The target is a yeast cell wall synthesis Kre9/Knh1-like N-terminal domain-containing protein from Agaricales, possibly a single domain of it: MLTLASPLTLASAVTLHPPFNTHVGGAADVTWVNSPADPPSWNLFLMNISTSFDLKANFGVIDPRAQTVKVTIPSYLRPSDDYVLYATNVSNWDQVLGSSGRFTILP

The starting binder is a nanobody (VHH), numbered sequentially rather than by an antibody scheme: QVQLQESGGGLVQPGGSLRLSCAASGSISNFSPMGWYRQAPGKQRELVAAILRAGIQTYADSVKGRFTISRDNAKNTVYLQMNSLKPEDTAVYYCTAGNLQRKLEYWGQGTQVTVSS

Computed backbone of the complex, before any changes:
Amino acid sequence: MLTLASPLTLASAVTLHPPFNTHVGGAADVTWVNSPADPPSWNLFLMNISTSFDLKANFGVIDPRAQTVKVTIPSYLRPSDDYVLYATNVSNWDQVLGSSGRFTILP
Amino acid sequence: QVQLQESGGGLVQPGGSLRLSCAASGSISNFSPMGWYRQAPGKQRELVAAILRAGIQTYADSVKGRFTISRDNAKNTVYLQMNSLKPEDTAVYYCTAGNLQRKLEYWGQGTQVTVSS
């Protein structure tokens, strides 16, 4: 009997929640859950993934201990159902620590 | 240079299955988002599924529950298992891989998937 191999898929260390009732140009409250082993900070990005992996906003370095941050949704964005948030390593953006589900930004 | 090579497309009957593969090769191998987009004639390209290097998956609503995305980071390869195929899934399927740090995105040439009786 073989011992268990390592999982093929690693669980995210940061669970970003899609913000509710989000509007172009409006404020949005972003919340998350993380574990004590997570980094002391990470970058928060807004992506539109409707037609490509398109970085739309960089909300900067986040202190995860707050469990929440208020951000302003840029007024020039298109309404779309295909937005996601990424939490990334501060020095290596391609080390994505967590992502939200897809969410809608309304007019 | 980075090249993406898709394979696994073809003609299949409704209710059938296909498995697409896409291998990335070249001088840049640190891709976080990889995924599949599709485009039917006369329509805008749309998301099918995306997967991050850590394995976090995102699906379009139209394919959720029928399609499964996976990746092999050691091979820089992404896979799309397509089950319960419908005529509405007929499109050219494009593989893409992104590098967020460098703001670069690479695309394959596309593979045709046709679902027809």
């Amino acid at each position: 009997m073989l011992t268990l191999a390592s999982p093929l898929t690693l669980a995210s260390a940061v669970t970003l929640h899609p913000p509710f009732n989000t509007h172009v140009g409006g404020a949005a409250d972003v919340t998350w859950v993380n574990s004590p082993a997570d980094p002391p900070s990470w970058n928060l990005f807004l992506m539109n993934i409707s037609t490509s992996f398109d970085l739309k906003a960089n909300f900067g370095v986040i202190d995860p201990r707050a469990q929440t941050v208020k951000v302003t949704i840029p007024s020039y964005l298109r309404p779309s159902d295909d937005y996601v948030l990424y939490a990334t390593n501060v020095s290596n953006w391609d080390q994505v620590l967590g992502s939200s589900g897809r969410f809608t930004i309304l007019p | 240079q980075v090249q993406l090579q898709e394979s696994g497309g073809g003609l299949v009957q409704p209710g059938g299955s296909l498995r697409l593969s896409c291998a990335a090769s070249g001088s840049i191998s640190n891709f976080s988002p990889m995924g599949w987009y599709r485009q039917a004639p006369g329509k805008q390209r749309e998301l099918v599924a995306a997967i991050l290097r850590a394995g976090i998956q995102t699906y379009a609503d139209s394919v959720k529950g029928r399609f499964t995305i996976s990746r092999d980071n050691a091979k820089n390869t992404v896979y799309l298992q397509m089950n319960s195929l419908k005529p509405e899934d007929t499109a050219v399927y494009y593989c893409t891989a992104g590098n967020l740090q460098r703001k670069l995105e690479y695309w394959g040439q596309g593979t045709q998937v046709t679902v027809s009786s």

The site comprises the target's I49–F53 loop, a second loop bearing W93 and D94, and strand residues including M47 and Y86. Binder framework residues Y37, R45 and L47 hydrogen-bond to the first loop's backbone, while CDR1 and CDR3 reach the second. CDR2 lies against target Y86, V96 and G98, and binder D61 forms a salt bridge with target R102. All structures and binding effects described here are computed, not measured. Each variant is built on and compared with the incumbent, the best design so far.

With N30S/P33T/Q101S, predicted affinity decreases. In CDR3, binder Q101 packs against target W93 and hydrogen-bonds to its backbone; the shorter serine does neither, although it adds a bond to target D94. In CDR1, T33 keeps proline's contact with target F53, and position 30 gives up only marginal contacts. Losing W93 is a plausible cost, but no mutation is isolated.

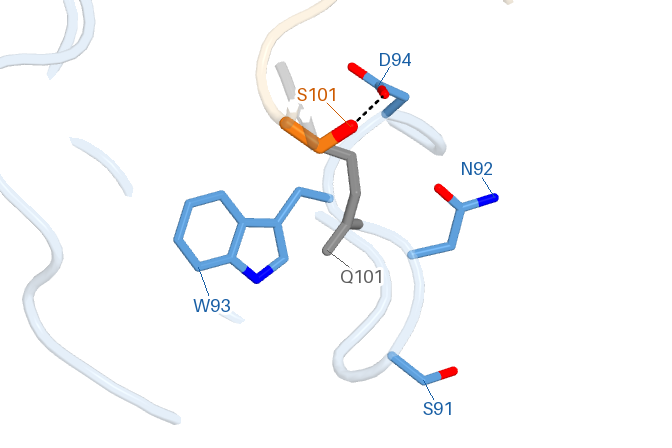
Q101S beside target S91, N92, W93 and D94, with the old side chain gray, the new one orange and target residues blue. Each close-up shows one of several predicted models, with close polar atoms joined by dashes; the description keeps to bonds found in a majority of the models.

Predicted affinity falls sharply for I56E/L100I/E105R, and no reliable binding pose emerges. In the incumbent, binder I56 rests on target G98, L100 packs against target M47, Y86 and W93, and E105 hydrogen-bonds to the backbone of target F53. The added charge, altered branching or charge reversal could each be responsible.

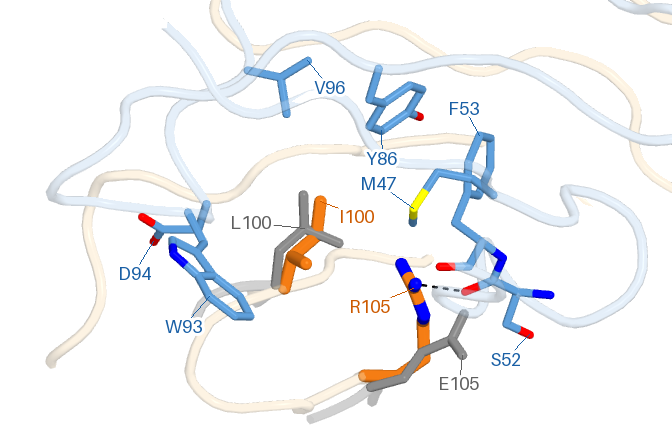
L100I and E105R with target M47, S52, F53, Y86, W93 and D94.

Y59R/G98P also brings a large decrease in predicted affinity and leaves the pose uncertain. Binder Y59 only grazes target R102, and binder G98 is at the margin of target F53 and D94. Arginine might repel R102, or proline might constrain CDR3 unfavorably.

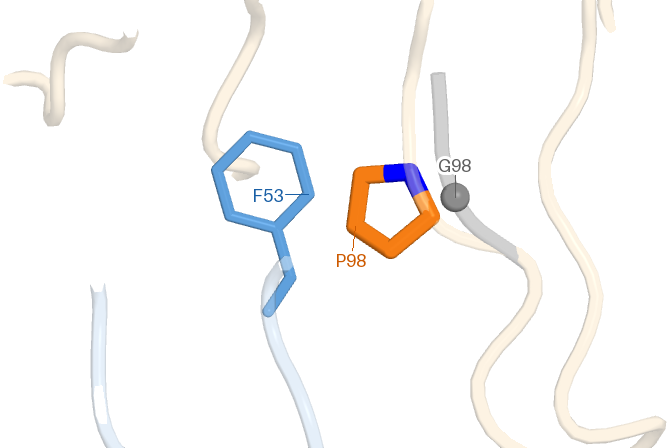
G98P next to target F53.

For L52F/A54V/L100K, predicted affinity falls steeply, again without a dependable pose. The CDR2 mutations add bulk where binder L52 meets target Y86 and V96, with A54 nearby. Lysine replaces a leucine in largely hydrophobic surroundings, where a charge may be costly to bury.

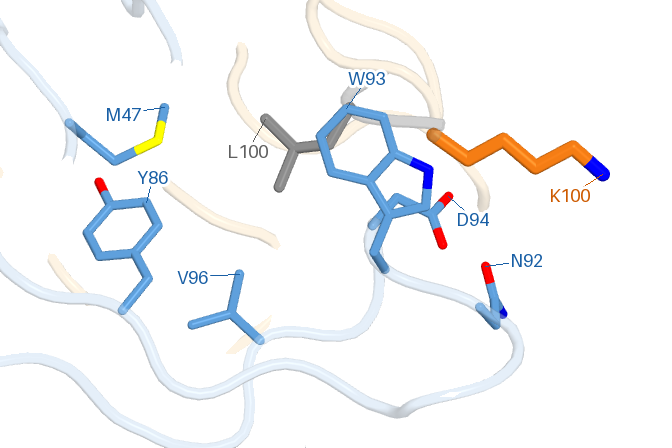
L100K with target M47, Y86, W93, D94 and V96.

K103H increases predicted affinity and becomes the incumbent. Both lysine and histidine make only glancing contact with target W93 from this CDR3 position, so the contacts do not explain the gain.

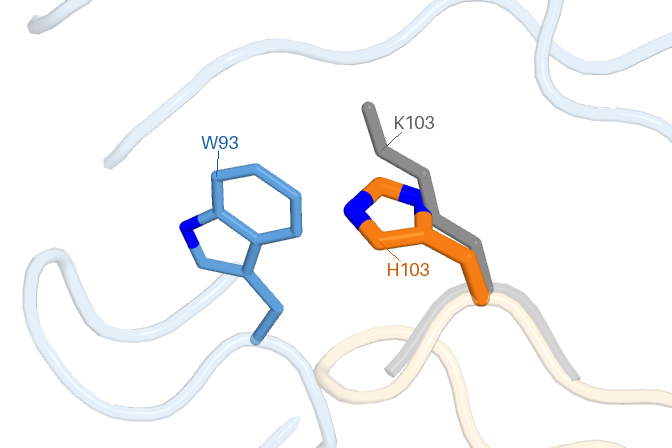
K103H beside target W93.

Predicted affinity decreases with P33S/Q101S. Binder S33 stays against target F53 and gains a hydrogen bond to target Y86. Binder S101 again trades its packing and hydrogen bond with target W93 for an extra bond to D94, which suggests that glutamine's reach matters.

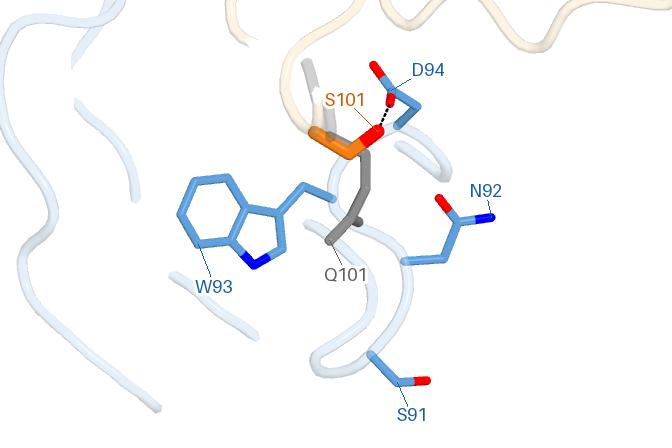
Q101S with target S91, N92, W93 and D94.

The variant G98N/E105I sees predicted affinity fall. Binder N98 packs on target F53 and takes up a hydrogen bond to its backbone, while I105 loses glutamate's bond to that backbone and most of its contact with target S52 and F53. The backbone bond between binder L47 and target S50 also disappears, so the hold on this loop may be looser overall.

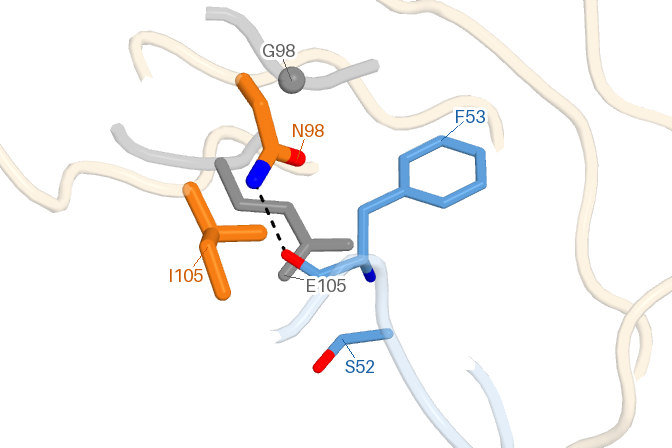
E105I and G98N beside target S52 and F53.

With P33S alone, predicted affinity drops sharply. Serine still contacts target F53 but here forms no bond to target Y86. Binder S32 shifts its hydrogen bond off the backbone of target D94, and binder Y37 and T58 lose packing on target S50 and R102, respectively. Proline's rigidity may help position CDR1 in this background, although the contacts do not explain why the loss exceeds that of P33S/Q101S.

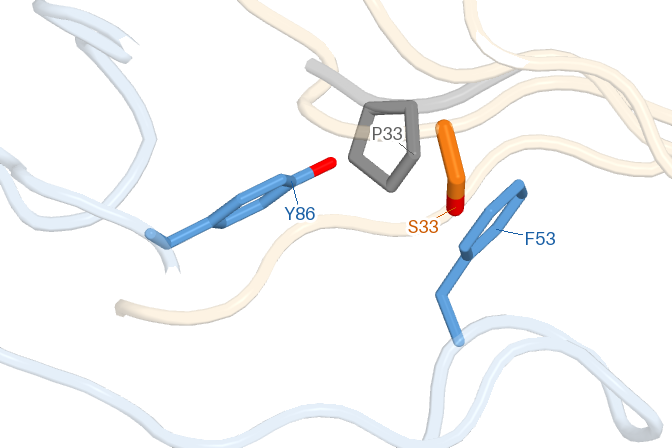
P33S with target F53 and Y86.

L100V/H103I/E105V produces a large fall in predicted affinity. The shorter binder V100 touches target F45 and Y86 but loses M47, W93 and D94, including its backbone hydrogen bond. Binder I103 has no persistent contact, and V105 keeps packing on target F53 without the hydrogen bond. CDR3 thus appears to weaken its hold on both target loops.

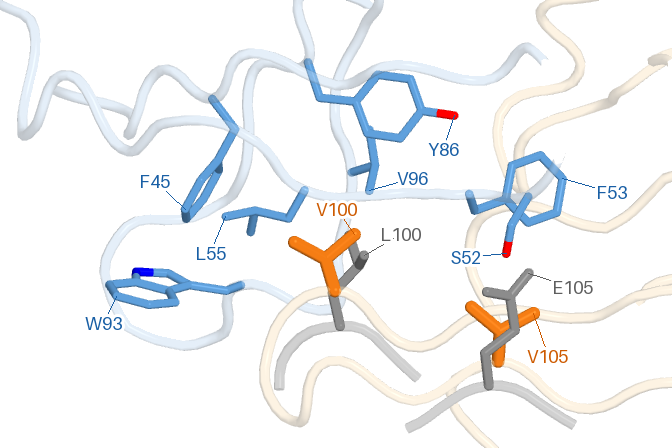
L100V and E105V with target F45, S52, F53, Y86 and W93.

Predicted affinity decreases for I56T/L100F. Binder F100 preserves most of leucine's contacts, including those with target M47, Y86 and W93. The smaller T56 largely gives up isoleucine's packing on target S12, G98 and S99, and binder S32 loses its bond to the backbone of target D94. The cost could come from either mutation.

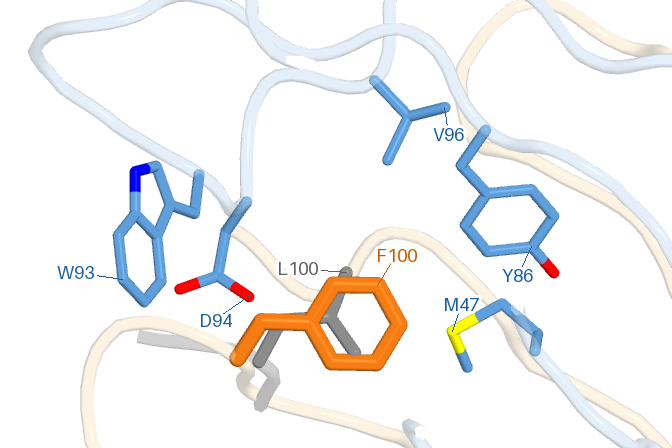
L100F with target M47, Y86, W93, D94 and V96.

Under Q101R, predicted affinity falls. Arginine still packs against target W93, but the hydrogen bonds from this position to W93 and D94 are gone, and binder S32 also loses its hold on D94. Length alone therefore seems insufficient, and glutamine's amide probably fits this loop's backbone better.

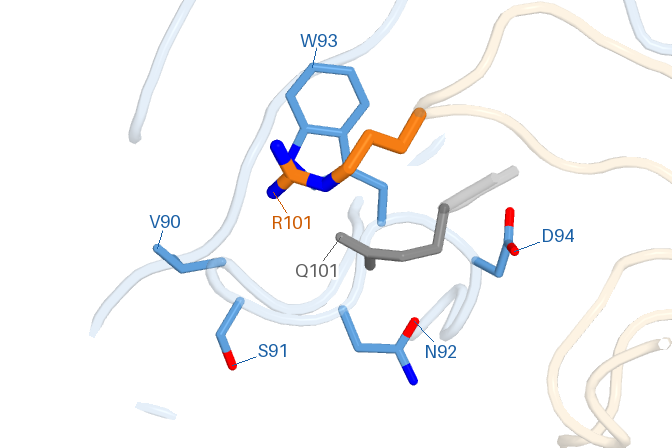
Q101R with target N92, W93 and D94.

N99K leaves predicted affinity essentially unchanged and is not retained. In CDR3, lysine packs against target D94, which asparagine only brushes, but no salt bridge appears despite their opposite charges.

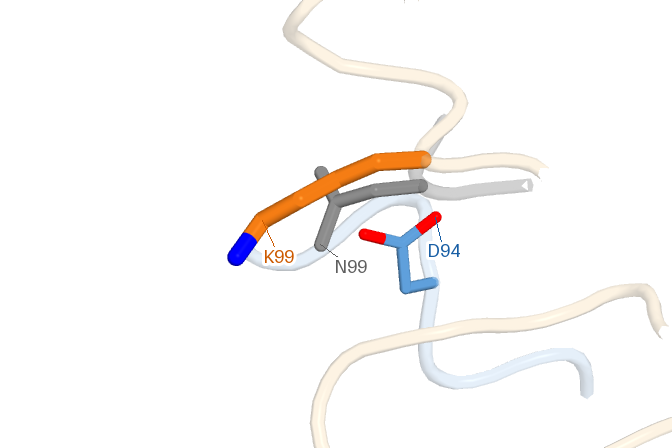
N99K beside target D94.

Predicted affinity rises with R53S/G98L, which becomes the incumbent. Binder R53 had no persistent contact, whereas serine packs on target G98 and hydrogen-bonds to target S99. Binder L98 supplies a hydrophobic side chain against target M47 and F53, where glycine offered none. Binder L52 also gains a backbone bond to target Y86, although S32 loses contact with target D94. Both mutations plausibly improve the fit, and their contributions cannot be separated.

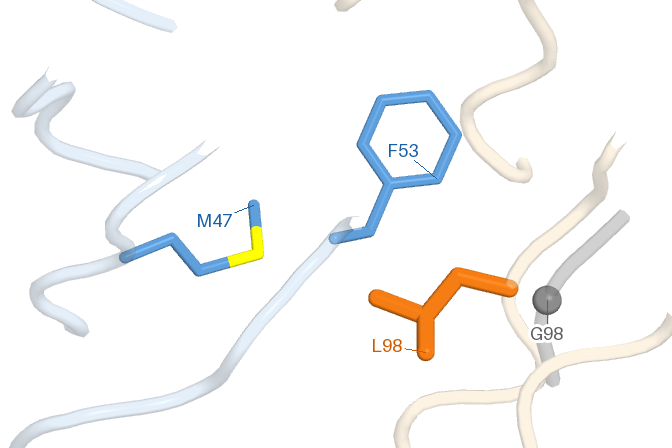
G98L with target M47 and F53.

With T96S, predicted affinity holds about level, and the incumbent stays. Serine packs on target F53 as threonine does, suggesting that the methyl group is dispensable. Binder E105 loses packing on target S52 and F53, while small contacts appear elsewhere.

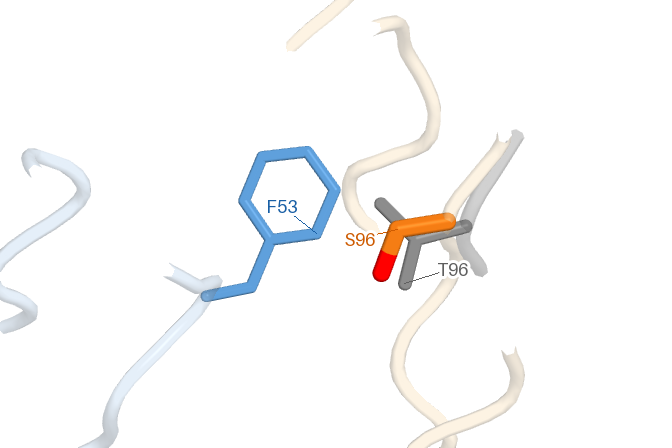
T96S next to target F53.

P33S/L52I/I56D increases predicted affinity, and all three mutations are carried forward. Binder I52 exchanges a backbone bond to target Y86 for packing across Y86, V96, G98 and S99. Binder D56 hydrogen-bonds to target S12 and S99, where isoleucine had become marginal. Binder S33 bonds to target Y86, and S32 regains target D94. Because P33S was unfavorable alone in an earlier background, it may depend on the other changes or simply be outweighed by them.

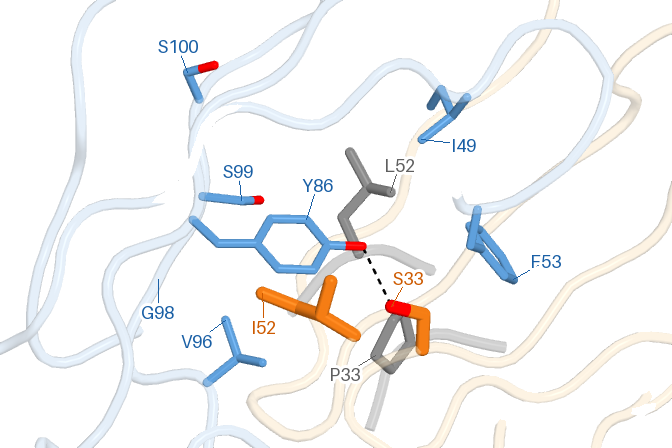
L52I and P33S with target F53, Y86, V96, G98 and S99.

Predicted affinity decreases greatly with S32M/Y59L/N99F. Binder M32 adds packing on target M47 and V96, but L59 loses the backbone bond to target R102, and F99 replaces a hydrogen bond to target D94 with packing alone. The pose shifts, breaking the contacts of binder Y37 with target I49 and the bond from binder S33 to target Y86. Added bulk near D94 may displace the binder.

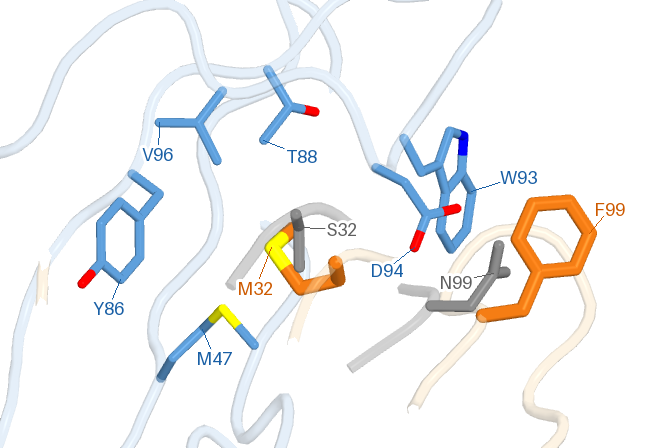
S32M and N99F with target M47, Y86, W93, D94 and V96.

The best design overall carries P33S/L52I/R53S/I56D/G98L/K103H, with a confidently modelled interface and predicted affinity far above that of the start: QVQLQESGGGLVQPGGSLRLSCAASGSISNFSSMGWYRQAPGKQRELVAAIISAGDQTYADSVKGRFTISRDNAKNTVYLQMNSLKPEDTAVYYCTALNLQRHLEYWGQGTQVTVSS

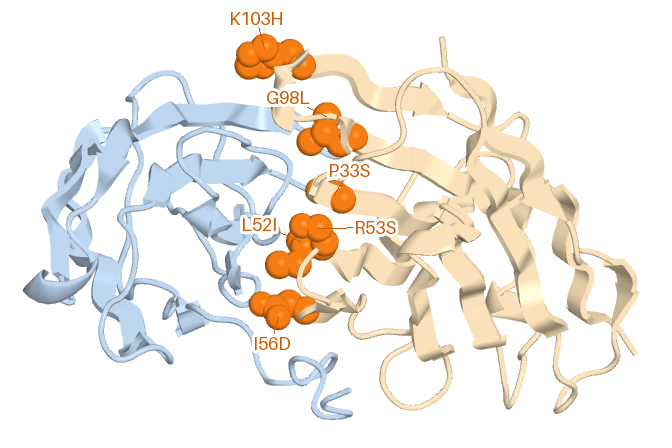
The final complex, with the target pale blue, the binder pale orange and side chains that differ from the start as orange spheres.

The predictions favor a binder that holds both target loops. On the I49–F53 loop, this means keeping the backbone-directed hydrogen bonds of binder Y37, R45, L47 and E105, and surrounding target F53 with small side chains at binder positions 33, 50 and 96 and a leucine at 98. At target W93 and D94, they favor binder S32, the hydrophobic L100 and the amide of Q101, with histidine preferred to lysine at 103. Along the target's G98–S99 strand, the favored combination is binder I52 for packing with the short, polar S53 and D56 for hydrogen bonding, while binder Y59 and D61 engage target R102.

The predictions disfavor serine or arginine at binder position 101, and P33S without accompanying changes. Every variant replacing binder L100, E105 or Y59 also fares worse, as do those with proline or asparagine at 98 or bulky residues at 32 and 99 together, although each of these includes other mutations that may share the cost.